Designing a nanobody against shikimate kinase

The target is shikimate kinase from Gammaproteobacteria.

Target sequence: MSRQNIILIGPMGSGKSTIGHIIAKKLGRDFRDSDHFIEERTGVDIARIFDVEGETGFRDRESKALKDLLGQNDQVIATGGGSVLRKENQALLRSRGYIVFLDTSVNQQLQRLHRDKKRPLLQTENPRLQLESLFKARHPIYLDLADLAVKTDRKLARKLASDIIGQLPQHLL

Starting nanobody, numbered sequentially along its chain: QVQLVETGGGLVQPGGSLRLSCTASGFTVSDSRMTWYRQAPGKQRELVAVIESVENTTNYTDSVRGRFTISRDNTKNMVYLQMNSLKPEDTAVYYCNVWLRTSWGQGTQVTVSS

The two are predicted to dock like this:
Amino acid sequence: MSRQNIILIGPMGSGKSTIGHIIAKKLGRDFRDSDHFIEERTGVDIARIFDVEGETGFRDRESKALKDLLGQNDQVIATGGGSVLRKENQALLRSRGYIVFLDTSVNQQLQRLHRDKKRPLLQTENPRLQLESLFKARHPIYLDLADLAVKTDRKLARKLASDIIGQLPQHLL
Amino acid sequence: QVQLVETGGGLVQPGGSLRLSCTASGFTVSDSRMTWYRQAPGKQRELVAVIESVENTTNYTDSVRGRFTISRDNTKNMVYLQMNSLKPEDTAVYYCNVWLRTSWGQGTQVTVSS
């Protein structure tokens, strides 16, 4: 049987894509990013989708993308920060993979996102308030879903990837 | 196509109240993260209030906490900002928006003067 998927959840700035790439390489798995998958399918960036279709339209596309991606096994999948909001997505994630939560503080999110001026969140005055609001709403959901939660603050991506691999169930290796 | 129309602004005395309304079309507010922003003359647009897509969790910038309340009416696809104990410093054009959208409506002017 093919290996169950490894699914990374967590807020923007948690390092899901970077850490996911490292894990995938070390375990000989394909790496997928759900936000990138949506952009490839639509031919436009996520900001355009939000401007034209609002959050509802993006969440509909996100749910469809997760269903398609999670139809295969043996992957490491980085998910969008809001992918855990819909209960149908929560059920799909639980049934199709081992869930690793990258638990990252608001301070660390701000530091990592500071260099990415193209993100809509960073184009607002007071991004801290935005991230604090997101943390308050989403952090309990991440914790509830996680099979493994790791704190990422002030740790290098290669170290985090090694620590995660060391904590995975043997059948995922 | 997403559209958001702000109404309910006006001229009020200090200590007064206003309720702003935001009518949304092209998406549903019930499962969306909705925000109010304001922009005073010569200043950058600032986030005022947030209502989250789940659990209706709310948050506010410090200068309005305890005075302003964000809410939504899912049956009318509308978002509100109840503004109490208004101060001259609250004078601004107020805008509503949905999570990650970068386009802005015309806004609604709130003027607080004695």

All structures and changes in binding described here come from computation, and none has been measured.

Mutant 1. The substitution D31E lengthens an acidic side chain in the binder's CDR1, where D31 hydrogen-bonds to target T56 and forms a salt bridge with target R86. The predicted effect is positive, and this mutant becomes the working design. E31 keeps the salt bridge but gives up the hydrogen bond, while binder T28 settles against target T56. The longer side chain may reach the arginine more comfortably.

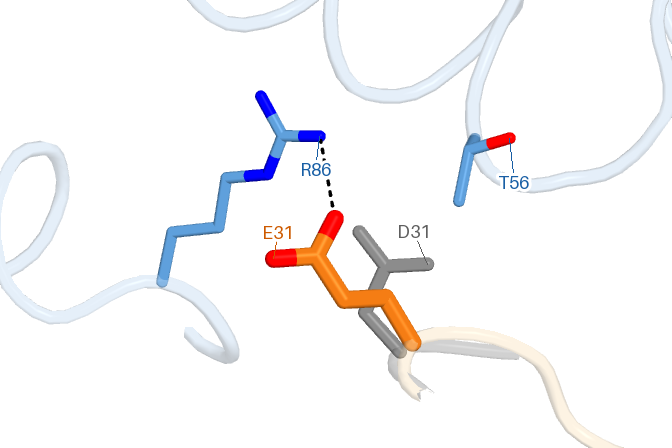
D31E beside target T56 and R86, with the old side chain in gray, the new one in orange and target residues in blue. The close-ups each come from a single predicted structure, whose polar contacts are dashed; the text counts only contacts that most of the models share.

Mutant 2. F27W/S32H/R33Q/V54N alters CDR1 and CDR2. Binder F27 rests on target G54, binder S32 grazes target E55 and T56, and binder V54 meets target L85 and A137. Binder R33 hydrogen-bonds to target E55 and Q130 and lies against L134. Predicted affinity falls sharply, and the mutant is set aside. No reliable bound arrangement emerges, and the loss cannot be assigned to any one substitution.

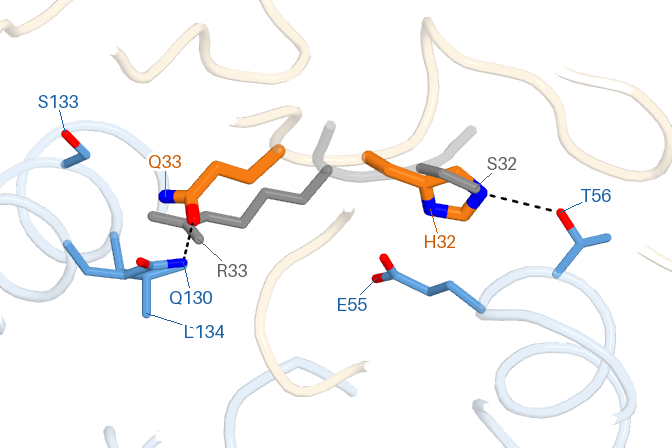
R33Q and S32H with target E55, T56, Q130, S133 and L134.

Mutant 3. S53D puts a negative charge in CDR2, where the serine lightly contacts target E55 and L85. The change is computed to be unfavorable, so S53 stays. D53 forms a salt bridge with target R138 but also sits close to target E55. Repulsion between the carboxylates probably outweighs the new attraction, since an added charge feels all of its neighbors.

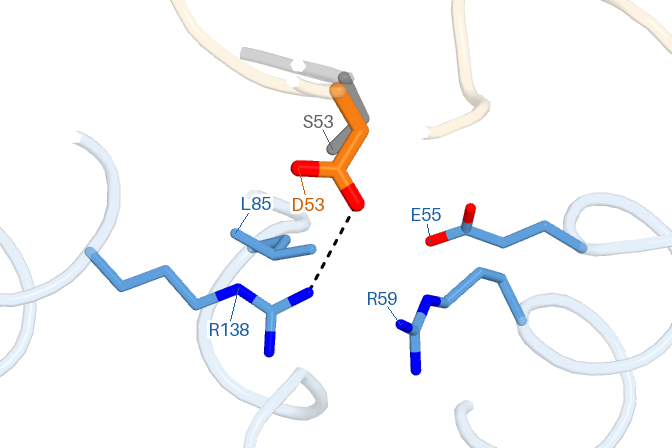
S53D among target E55, R59, L85 and R138.

Mutant 4. L100G removes a CDR3 side chain that lies against target F50. Predicted affinity is essentially unchanged, and the working design keeps L100. The glycine only skims target A47, F50, D51 and L121, which suggests that the leucine's hydrophobic contact brings little net benefit.

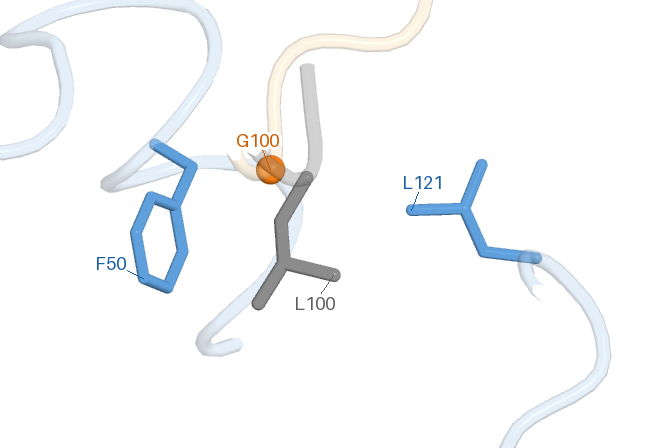
L100G near target F50 and L121.

Mutant 5. F27L/T28S/L100F/T102V changes CDR1 and CDR3. Binder F27 and L100 contact target G54 and F50, respectively. Binder T28 makes a backbone hydrogen bond to target T56, and binder T102 bonds to target D51 through both backbone and side chain. The predicted effect is strongly negative, and nothing is carried forward. The mutant cannot be placed on the target with confidence. Valine lacks the hydroxyl that bonded to target D51, but any of the substitutions could contribute.

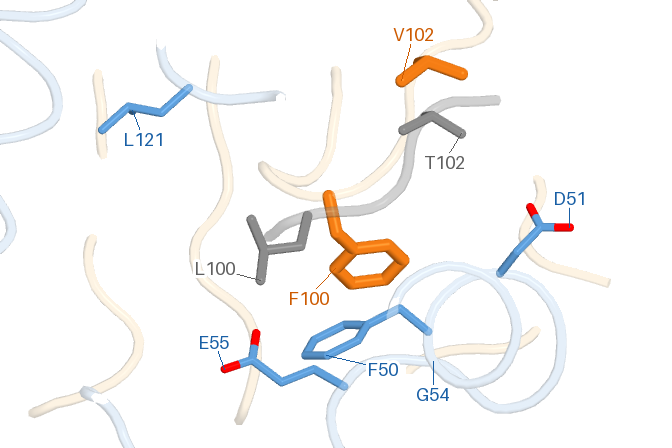
L100F and T102V with target F50, D51, G54, E55 and L121.

Mutant 6. R33Q is now made alone. The binder's arginine hydrogen-bonds through its backbone to target E55, bonds to both the backbone and side chain of target Q130, and leans on target L134. The substitution is computed to be highly unfavorable, and R33 is retained. There is no dependable model of the new contacts. In this sequence context, the shorter, neutral glutamine apparently cannot stand in for arginine.

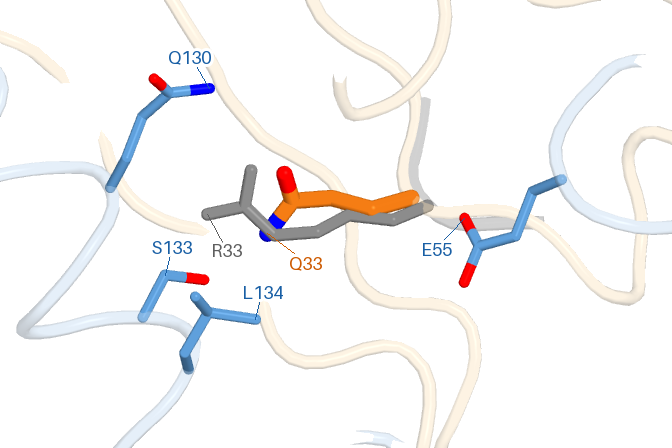
R33Q beside target E55, Q130, S133 and L134.

Mutant 7. W99F shrinks the CDR3 aromatic residue that sits among target M12, F50, E55 and L134. Predicted affinity rises, and W99F joins D31E in the working design. F99 still meets target F50, E55 and L134, and touches L121 in place of M12. Binder Q44 and T102 also gain contact with target E125 and P120, respectively. The smaller ring likely fits this largely hydrophobic patch more easily.

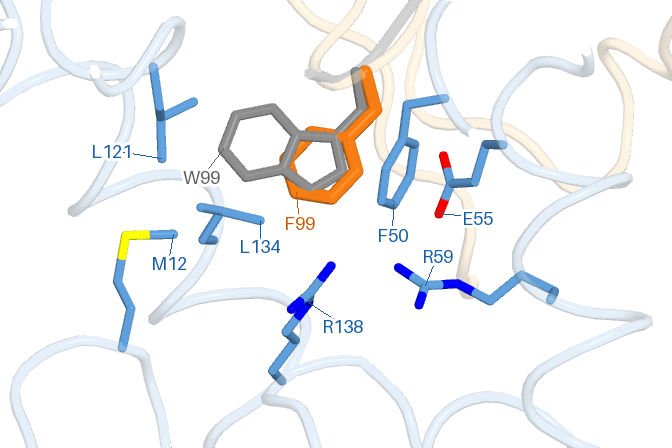
W99F among target M12, F50, E55, R59, L121, L134 and R138.

Mutant 8. R33Q/E55G/T57I/L100G spans all three CDRs. Binder R33 engages target E55, Q130 and L134, while the binder's own E55 has no lasting target contact. Binder T57 rests on target K136, and binder L100 on target F50 and P120. The combination is computed to be favorable, and all four substitutions enter the working design. Q33 keeps hydrogen bonds to target E55 and Q130, I57 reaches target A137 as well as K136, G55 makes no steady contact, and G100 makes only faint ones. Binder Y37 switches its hydrogen bond from target Q130 to Q123. No single substitution can take the credit. R33Q was damaging alone, so its effect seems to depend on the accompanying substitutions or on the earlier W99F.

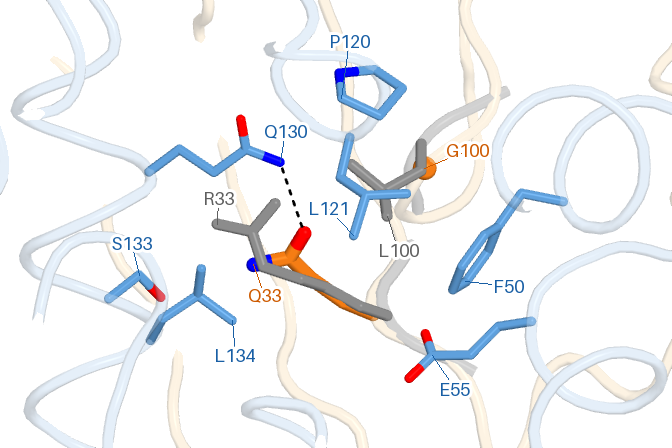
R33Q and L100G with target F50, E55, P120, L121, Q130, S133 and L134.

Mutant 9. S32N enlarges a small CDR1 residue that lies against target E55. Predicted affinity falls steeply, so the serine remains. No trustworthy placement of the binder is found, leaving the cause uncertain. There may be too little room for an amide next to the backbone hydrogen bond made by binder Q33.

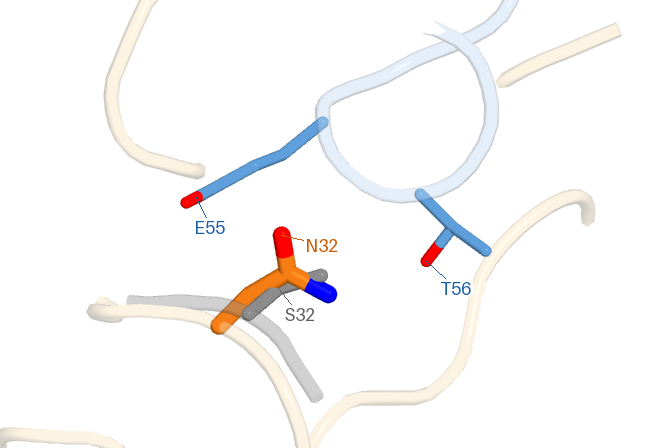
S32N next to target E55 and T56.

Mutant 10. T102F puts an aromatic ring at the CDR3 position whose backbone hydrogen-bonds to target D51. The predicted effect is negative and large, and T102 is kept. F102 has no stable contact with the target. Binder V2 also loses its packing against target V52, as does binder Y37 against target Q123 and T124. The bulky ring probably displaces the loop, which is how a side-chain substitution can cost a backbone bond.

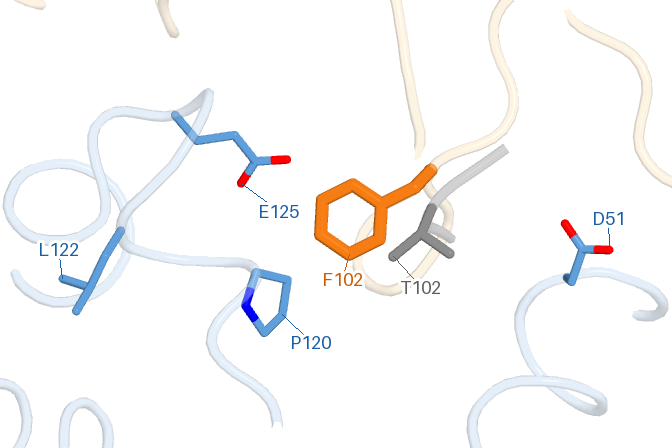
T102F with target D51, P120, L122 and E125.

Mutant 11. F99L replaces the binder ring that contacts target M12, F50, E55, L121 and L134. This is computed to be unfavorable, and F99 stays. Leucine holds on to target E55 and L121 but loses M12, F50 and L134. Taken with W99F, this suggests a preferred size and shape: leucine covers too little of the patch, and tryptophan may be bulkier than ideal.

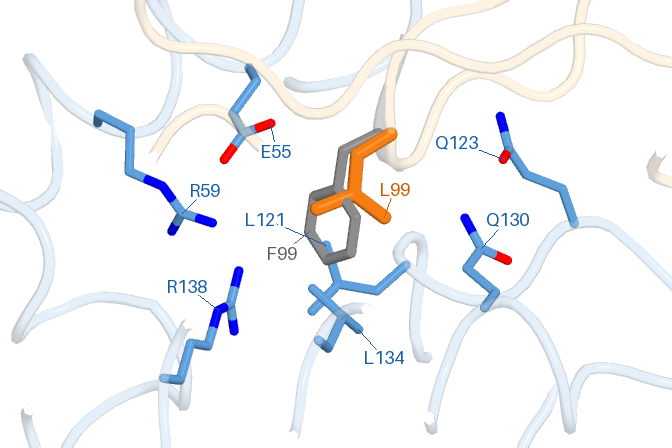
F99L among target E55, R59, L121, Q123, Q130, L134 and R138.

Mutant 12. G100A adds a methyl group where the binder's glycine brushes target F50, L121 and Q123. The predicted effect is neutral, and the working design retains G100. A100 packs against target F50 and L121, and binder R101 gains a hydrogen bond to the backbone of target D51, but binder F99 loses touch with target M12. These gains and losses may cancel.

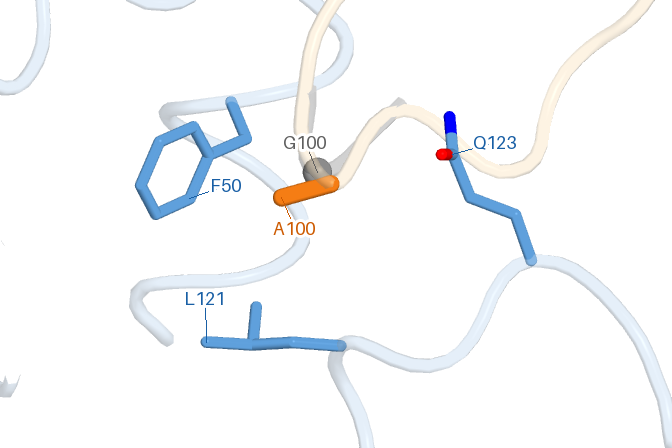
G100A near target F50, L121 and Q123.

Mutant 13. G100S places a small polar side chain at the same binder position, again replacing light contact with target F50, L121 and Q123. Predicted affinity falls by a wide margin, and the mutant is dropped. The nanobody is modelled in a different pose, with S100 just grazing target Q130. A hydroxyl might disturb the loop's conformation, but the contacts do not explain why serine differs so much from alanine.

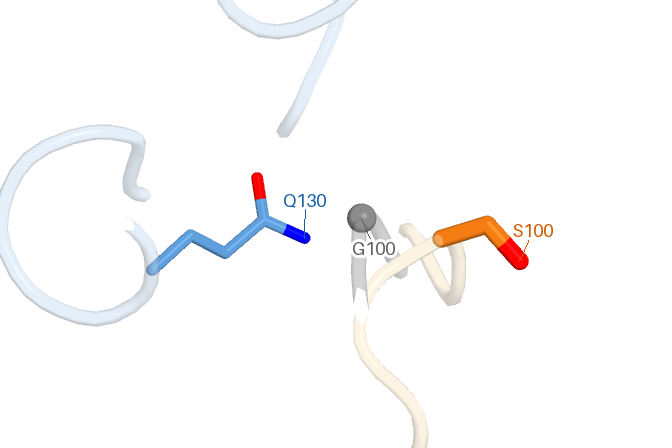
G100S and target Q130, with the earlier binder superimposed on the new pose.

Mutant 14. R101W replaces a CDR3 arginine that lies along target D51 and makes a backbone hydrogen bond to target Q123. The substitution is computed to be very unfavorable, so R101 remains. W101 hydrogen-bonds to the backbone of target F50 and packs against F50 and G54, but the arginine's contacts are gone. Binder V2, F27 and E31 also lose their packing against target V52, G54 and T56, respectively. The indole seems to gain its contacts at its neighbors' expense, and losing the positive charge beside target D51 may add to the cost.

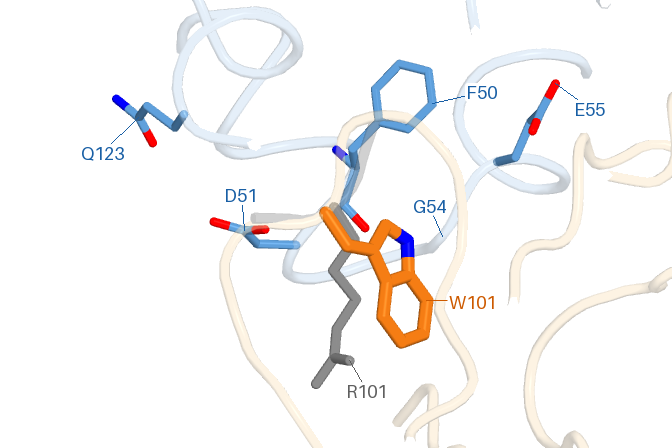
R101W with target F50, D51, G54, E55 and Q123.

Mutant 15. G100K introduces a long, charged side chain where the binder's glycine skims target F50, L121 and Q123. Predicted affinity holds about level, and G100 is kept. K100 rests against target F50, probably through its hydrocarbon stem. Binder T102 gains a hydrogen bond to target D51 while binder Y37 loses its hold on target Q123, which may amount to an even trade.

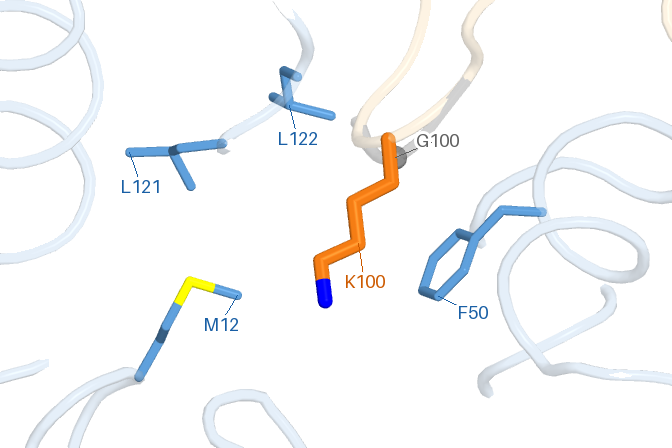
G100K near target M12, F50, L121 and L122.

Mutant 16. E52M/S53L/N59Q/T102K alters CDR2 and CDR3. Binder E52 hydrogen-bonds to target S133 and the backbone of L134, and binder S53 lightly touches target L85. Binder N59 rests on target S133, and the backbone of binder T102 bonds to target D51. The predicted effect is strongly negative, and the working design stands. No bound structure can be assigned with confidence. Losing the hydrogen bonds of binder E52 or T102 is a plausible cause, but the substitutions cannot be separated.

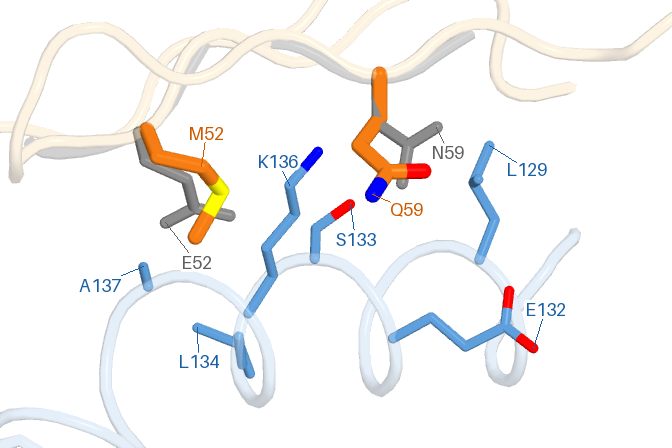
E52M and N59Q with target L129, E132, S133, L134, K136 and A137.

The best design overall is mutant 8, which carries D31E/R33Q/E55G/T57I/W99F/L100G relative to the start. Its predicted affinity is far higher than that of the starting nanobody, and its interface is modelled with confidence.

Final sequence: QVQLVETGGGLVQPGGSLRLSCTASGFTVSESQMTWYRQAPGKQRELVAVIESVGNITNYTDSVRGRFTISRDNTKNMVYLQMNSLKPEDTAVYYCNVFGRTSWGQGTQVTVSS

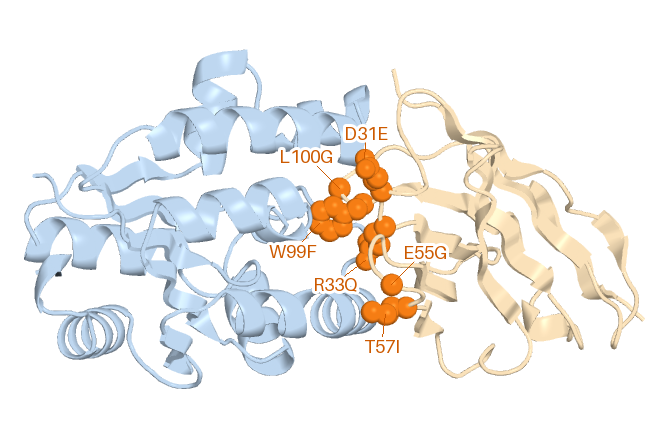
The whole final complex, with the target in pale blue, the binder in pale orange and side chains that differ from the start as orange spheres.

Against this target, the predictions favor phenylalanine at binder position 99, over both tryptophan and leucine, to cover target M12, F50, L121 and L134. They also favor keeping the backbone hydrogen bonds from binder V2, T28, Q33 and T102 to the target stretch from D51 to T56, and from binder V98 and R101 to target Q123. The preferred binder side chains nearby are glutamate at 31, facing target R86, a small serine at 32, arginine at 101 and threonine at 102. Glutamine at 33 is supported only in the company of the other final substitutions.

Binder E52, I57 and N59 cover the target helix from S133 to A137 with a mix of polar and nonpolar contacts, though none of these positions was varied alone. Binder position 100 accepts glycine, alanine, lysine and, in an earlier context, leucine, but not serine. The predictions also disfavor a negative charge at binder position 53, near target E55, a larger side chain such as asparagine at 32, and bulky aromatic residues at 101 or 102.